# Reading a nanobody's interface, one substitution at a time

The target is ribosome hibernation promoting factor from a Nitrospirota bacterium.

Target sequence: MNVIITGRHMELTENLKKYAEEKMKKFNKYSGNITEATVTLGVEKYRHKAEVLLKINGMQIQAESITGEMYSSIDDVVEKLEHPIR

Starting nanobody, the first reference: QVQLVESGGGLVQPGGSLRLSCAASGFNSSDYAMGWYRQAPGKQRELVARFGGDFIKMYADSVKGRFTISGDNAKNTVYLQMNSLKPEDTAVYYCNAAESANLLGPPAEDYWGQGTQVTVSS

Folding the sequences together gives this model.
Amino acid sequence: MNVIITGRHMELTENLKKYAEEKMKKFNKYSGNITEATVTLGVEKYRHKAEVLLKINGMQIQAESITGEMYSSIDDVVEKLEHPIR
Amino acid sequence: QVQLVESGGGLVQPGGSLRLSCAASGFNSSDYAMGWYRQAPGKQRELVARFGGDFIKMYADSVKGRFTISGDNAKNTVYLQMNSLKPEDTAVYYCNAAESANLLGPPAEDYWGQGTQVTVSS
């Protein structure tokens, strides 16, 4: 699975990028057909948005979460995706 | 009795837009995973877009970036906004309600509308 981490209106720290990449490894075991995962992280004032786009078997699955802290948004969006993919 | 009624189809030129609506009755649409499928003549019915819960949307690769699924729980209605339409989007579009299940697994039970025709032609 190819993982792409992108910042929108923000710079990615190495710690944040590594955290997002590590969390995306959870999906390797659920489907051998996930070809690409794009994580887009963005901040507007107090809103920290984490958006994930998964490409799988001719389809794209999109999820997002917005919280007051970016690590929390990454955790939440990954959890939202893990349940229905399971 | 469960009913799904589609509307908003029609004839449109390439590059145009349409908005499809699906009004649900006889059940609470929040209890089901709502979605849109389409079937062109001589082809199998294929997924266009569907919800995978309150925060997850799924799209076919052929429509991602052009189509947007949305819902209004107060009106028990689901929408499909279709932009940048192409001739290959010509099909009968069906609303579907599936029992909440694994997004990638088979649904336990589902319901279908009668469909609305979308024709994209110059």

Everything that follows, structures and changes in binding alike, comes from computation and not from the bench; residues are numbered straight along each chain.

## 1. L to F at position 104

What happens when a branched aliphatic side chain gives way to an aromatic ring? The binder's L104, in CDR3, packs against the target's I56 and I85. Put F there, and computed binding stays level, so the reference keeps its leucine. The ring does find new company: it leaves I85 and rests on the target's Y30, I34 and I56. Presumably one greasy side chain is standing in for another, with no net gain in this setting.

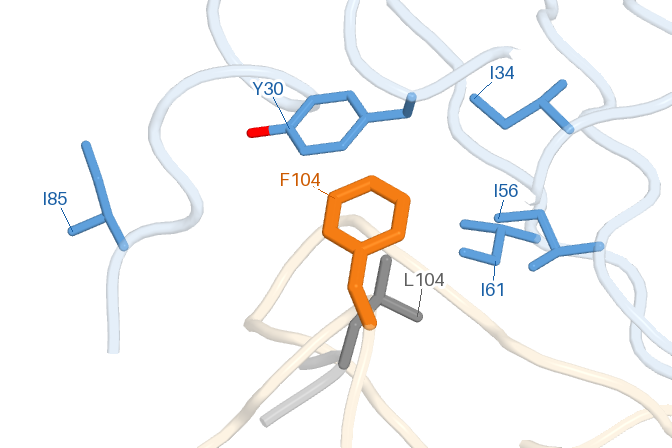
L to F at position 104, with the old side chain gray, the new one orange and the target's Y30, I34, I56, I61 and I85 blue. Dashes in these pictures mark polar contacts in a single prediction; the text counts only contacts that most of the models share.

## 2. S to D at position 30

Can a residue that touches nothing still matter? S30, in the binder's CDR1, has no steady contact with the target, and the substitution gives it a negative charge. The variant comes out ahead in the prediction and becomes the new reference. D30 makes no steady contact either. Elsewhere, the binder's F55 now meets the target's E64, partly through a backbone hydrogen bond, and the binder's I56 reaches K80, while L103 lets go of the target's I61. One possible reason is long-range attraction, since the target has basic residues at this site, K80 and R86 among them.

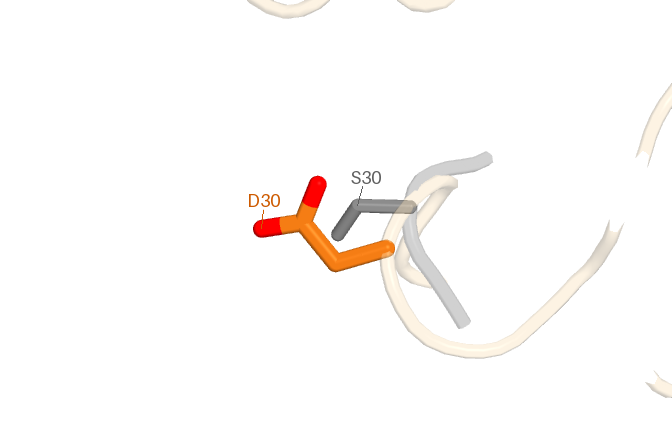
S to D at position 30, with the old binder laid onto the new pose; no target residue is close enough to be drawn.

## 3. A to S at position 33

Does a small polar group make a difference where a small nonpolar one sat? A33 lies in CDR1 and, in the reference, has no steady target contact. With S in its place, the predicted effect is neutral, and A33 stays. The serine touches nothing on the target either. The two side chains are close in size, which probably explains why so little changes.

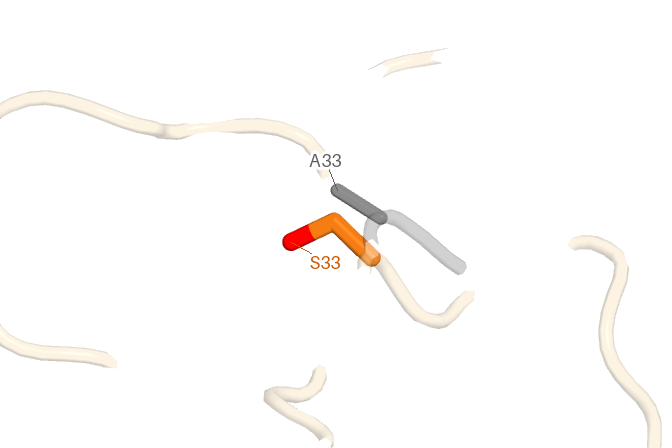
A to S at position 33; no target residue is close enough to be drawn.

## 4. I to D at position 56

The target's K80 is positively charged, so would an acid beside it do better than a greasy side chain? The binder's I56, in CDR2, packs on that lysine in the reference. With D instead, the variant is far inferior by the score, and I56 is kept. The model no longer settles on a trustworthy placement of the binder, so there are no new contacts to read. The likely cause is that a charged, water-loving group replaces a hydrophobic one, and the nearby lysine doesn't make up for it.

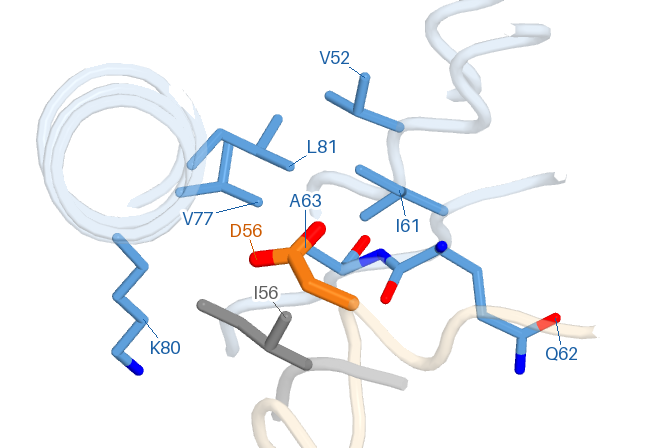
I to D at position 56, laid onto the earlier design's pose, with the target's I61, Q62, A63, K80 and L81 among the residues drawn.

## 5. G to Y at position 52

What if a position with no side chain at all receives a large aromatic one? G52 sits in CDR2 without a steady contact to the target. The substitution to Y is predicted to improve binding, and Y52 joins the reference. Yet the tyrosine makes no steady contact of its own in this model, and two contacts nearby disappear: the binder's F55 with the target's E64, and the binder's I56 with K80. The contacts don't account for the gain.

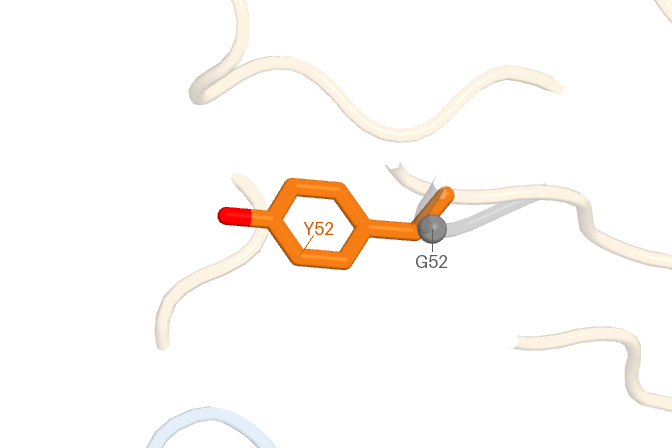
G to Y at position 52; no target residue is close enough to be drawn.

## 6. D to S at position 54

Is the negative charge at the binder's D54 needed? This CDR2 residue has no steady contact with the target in the reference. S removes the charge and shortens the side chain, and the variant comes out even in the prediction. D54 therefore remains. S54 also stays clear of the target, though the neighboring Y52 now packs on the target's P84. That extra contact brings no visible benefit.

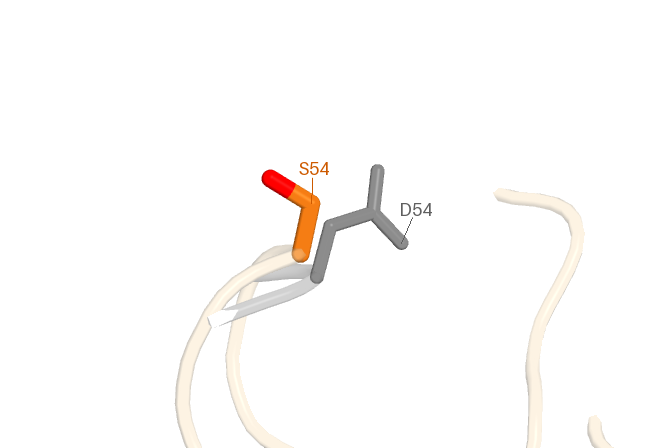
D to S at position 54; no target residue is close enough to be drawn.

## 7. L to F at position 104, on the current reference

Should a substitution already seen be expected to behave the same way twice? The binder now carries D30 and Y52, and its L104 packs on the target's I56, I61 and I85. This time, computed binding goes up with F, and F104 is carried forward. The ring again sits against the target's Y30, I34 and I56. Around it, the binder's Y52 gains P84, I56 gains K80, and L103 gains L81 but loses a backbone hydrogen bond with P84. An aromatic ring suits this greasy patch, yet its value seems to depend on the rest of the binder.

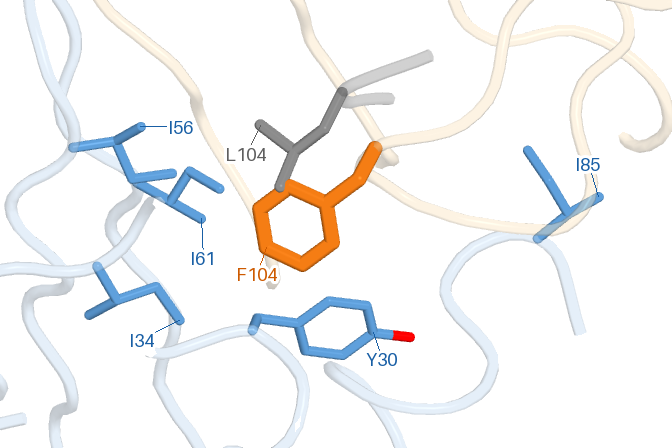
L to F at position 104, with the target's Y30, I34, I56, I61 and I85.

## 8. D to Q at position 54, N to S at position 102, L to F at position 103

How do three substitutions fare together? In the reference, D54 in CDR2 has no steady target contact, N102 in CDR3 only grazes the target's P84, and its neighbor L103 packs on I61, L81 and P84. The trio is inferior by the score, and all three original residues stay. Q54 and S102 have no steady contact, while F103 holds the same three target residues that L103 did. The contacts offer no clear explanation, and nothing here shows which substitution does the harm.

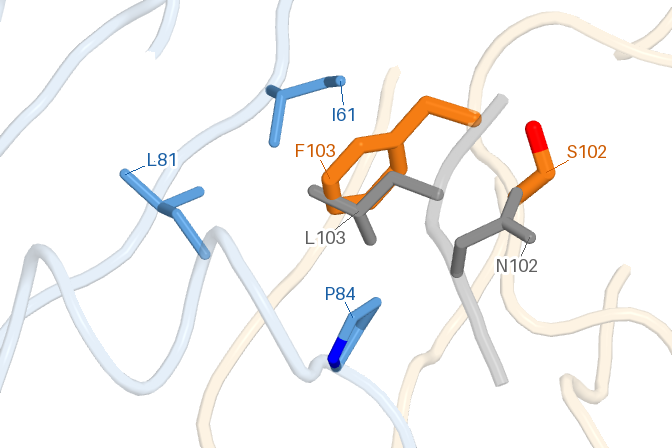
L to F at position 103 and N to S at position 102, with the target's I61, L81 and P84.

## 9. I to V at position 56

An acid has been tried at position 56; what about a slightly smaller greasy residue? The binder's I56 now packs on the target's A63, K80, L81 and P84. V leaves the prediction essentially unchanged, and isoleucine stays for now. V56 keeps K80 and P84 but gives up A63 and L81, and F55 loses its backbone hydrogen bond with the target's E64. Valine is still hydrophobic, which may be why it is tolerated where aspartate is not.

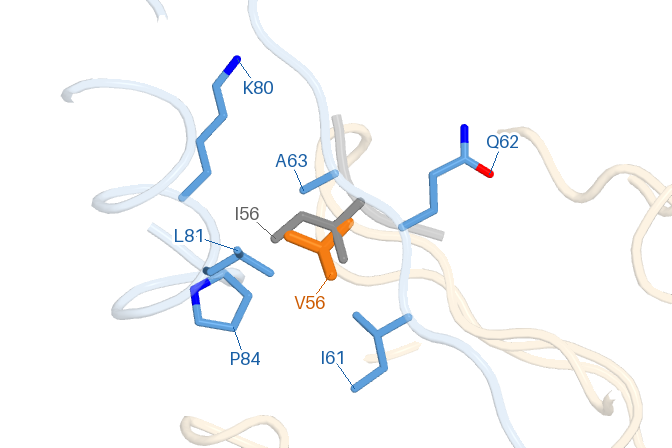
I to V at position 56, with the target's I61, Q62, A63, K80, L81 and P84.

## 10. Y to R at position 52, A to L at position 101, L to Y at position 103

Here are three more at once: can they rearrange this edge of the interface? The binder's Y52 packs on the target's P84 and I85, A101 lightly brushes E82, P84 and I85, and L103 packs on I61, L81 and P84. Together, the substitutions are predicted to impair binding severely, and the reference stands. R52 hardly meets P84 and I85, and L101 has no steady contact. Y103 keeps I61 and L81, adding a hydrogen bond to the backbone of L81, but loses P84. Which substitution is to blame can't be told from this trial alone.

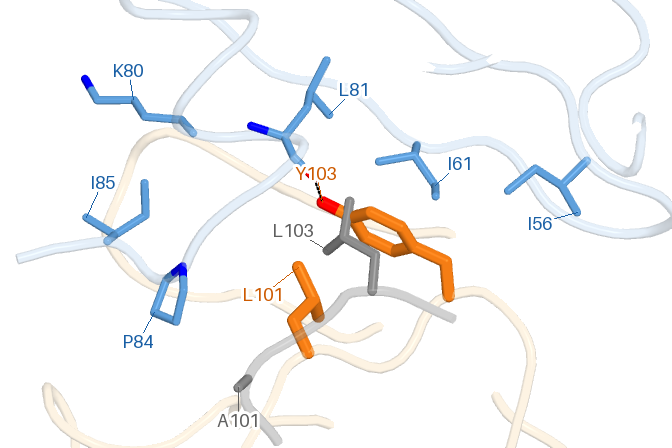
L to Y at position 103 and A to L at position 101, with the target's I56, I61, K80, L81, P84 and I85.

## 11. Y to R at position 52

What does the arginine do by itself? The starting point is again the binder's Y52, packed on the target's P84 and I85. Alone, the substitution has a strongly negative predicted effect, and Y52 is retained. R52 still packs on P84 and even forms a hydrogen bond to its backbone, but I85 is lost. A flexible, charged side chain is probably a poor replacement for an aromatic one beside proline and isoleucine. The arginine alone is thus enough for a large loss, whatever its two companions add.

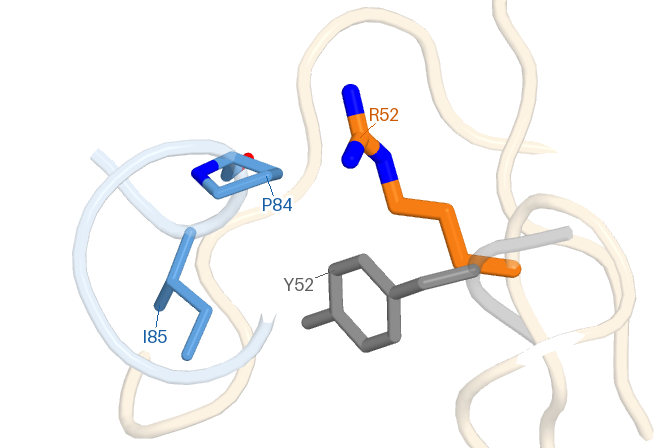
Y to R at position 52, with the target's P84 and I85.

## 12. F to W at position 104

If a ring works at position 104, would a bigger one work better? The binder's F104 packs on the target's Y30, I34 and I56. With W, the variant neither gains nor loses in the prediction, and phenylalanine stays. W104 reaches F27, Y30, I34 and L54 and makes a hydrogen bond to the backbone of L81. Elsewhere, the binder's D31 forms a salt bridge with the target's R86, and F55 packs on P84. On paper that is a richer interface, but the prediction gives it no credit.

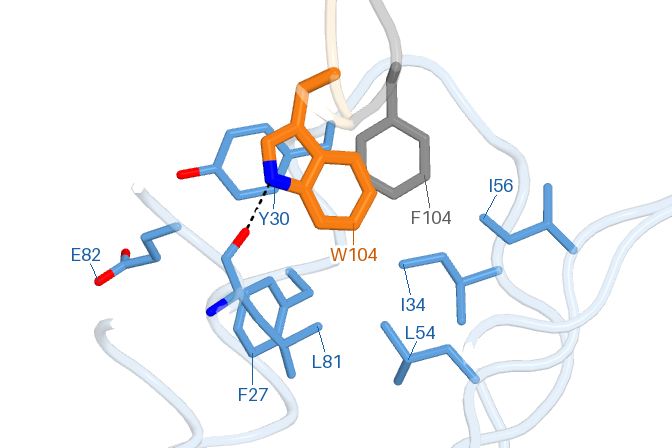
F to W at position 104, with the target's F27, Y30, I34, L54, I56, L81 and E82.

## 13. K to S at position 57

Does it matter which side chain sits at a position that binds through its backbone? The binder's K57, in CDR2, shares a backbone-to-backbone hydrogen bond with the target's Q62. Changing it to S makes no real difference to computed binding, so K57 stays. S57 keeps the same hydrogen bond. The inference is simple: the lysine's long, charged side chain contributes little here.

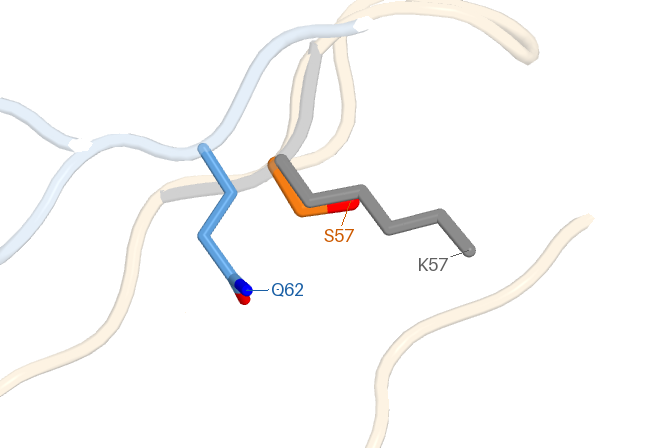
K to S at position 57, with the target's Q62.

## 14. F to G at position 55, I to V at position 56, A to D at position 101

Can a binder afford to drop an aromatic side chain? F55 packs on the target's K80 and has a backbone hydrogen bond with E64; the binder's I56 packs on A63, K80, L81 and P84; A101 just brushes E82, P84 and I85. The combination is superior by the score, and all three substitutions enter the reference. G55 and D101 scarcely meet the target, and V56 keeps only K80. Meanwhile D54 packs on K80 and P84, and A60 on M59. Opposite charges on D54 and K80 may help. Valine alone was neutral earlier, so the gain can't be assigned to any single member.

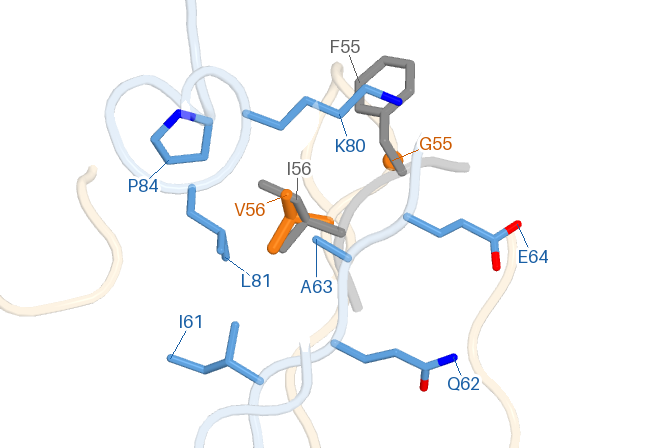
I to V at position 56 and F to G at position 55, with the target's I61, Q62, A63, E64, K80, L81 and P84.

## 15. Y to F at position 52

How much of Y52 is ring, and how much is hydroxyl? The tyrosine packs on the target's P84 and I85, and F keeps the ring while removing the polar group. The variant comes out behind in the prediction, and Y52 remains. F52 holds P84 but not I85. The binder's D54 also loses P84, A60 loses M59 and L103 loses L81, although L103 gains a backbone hydrogen bond with P84 and F104 gains N33. The ring alone, it seems, isn't enough; the hydroxyl's polarity probably matters too.

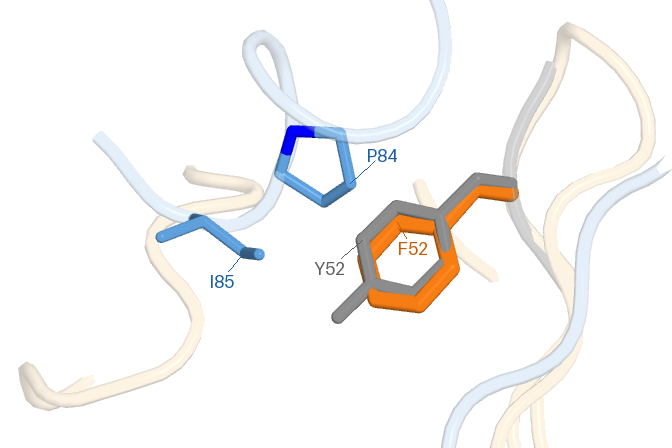
Y to F at position 52, with the target's P84 and I85.

## 16. Y to R at position 32

Arginine fared badly at position 52; is it equally unwelcome in CDR1? The binder's Y32 makes only slight contact with the target's I85. With R, predicted binding holds steady, and Y32 is kept. R32 touches I85 just as lightly, while the binder's A60 loses its packing on M59. A residue at the margin of the interface likely has more freedom in size and charge.

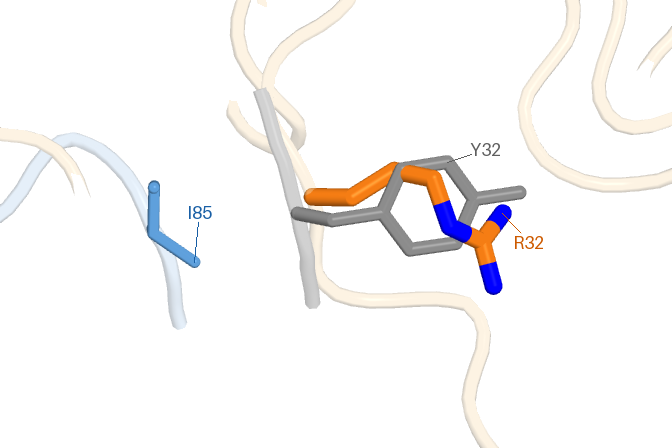
Y to R at position 32, with the target's I85.

## 17. A to T at position 33

Serine was tolerated at position 33 in an earlier reference; is threonine, one step larger? A33 now lies lightly against the target's I85. The substitution makes computed binding go down, and alanine stays. T33 has no steady contact, and losses appear elsewhere: D54 no longer packs on the target's P84, nor F104 on F27 and L54. The extra bulk may disturb the surrounding loops.

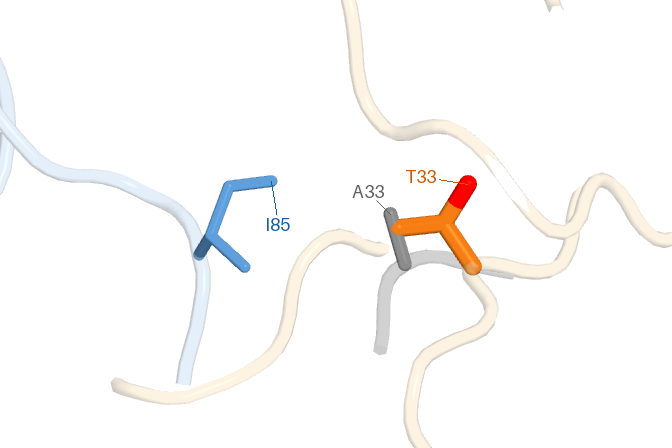
A to T at position 33, with the target's I85.

## What this target wants

The best design is the reference that emerged from trial 14, carrying D30, Y52, G55, V56, F104 and D101; it is predicted to bind far better than the starting nanobody.

Final design: QVQLVESGGGLVQPGGSLRLSCAASGFNSDDYAMGWYRQAPGKQRELVARFYGDGVKMYADSVKGRFTISGDNAKNTVYLQMNSLKPEDTAVYYCNAAESDNLFGPPAEDYWGQGTQVTVSS

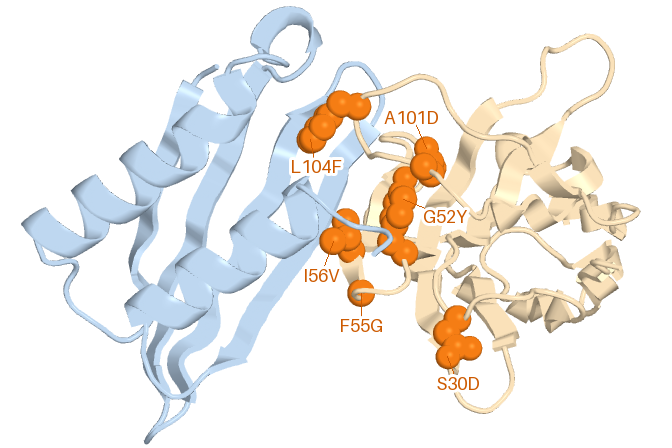
The whole final complex, with the target pale blue, the binder pale orange and the side chains that differ from the start as orange spheres.

The predictions favor a greasy core at the binder's CDR3. Position 104 wants a large aromatic side chain, F or W, against the target's F27, Y30, I34, L54 and I56. L103 covers I61, L81 and P84; its replacements appeared only in losing groups, so its own importance is unproven.

In CDR2, position 52 wants tyrosine, next to P84 and I85. Phenylalanine is predicted to be worse and arginine far worse. Position 56 accepts isoleucine or valine beside K80, but not aspartate.

Backbone hydrogen bonds from the binder's K57, Y59 and D61 to the target's Q62, Q60 and G58 run through the final model. Serine serves as well as lysine at 57; the other two were never varied.

An acid at position 30 is favored even without contact. D54 meets K80 in the final model, though serine matched it in an earlier one. The benefit of G55 and D101 is known only from their shared trial. Position 33 is best kept small, and position 32 is forgiving.

What to avoid, then, is charge in the greasy contacts at 52 and 56, added bulk at 33, and the belief that more contacts always mean a better prediction.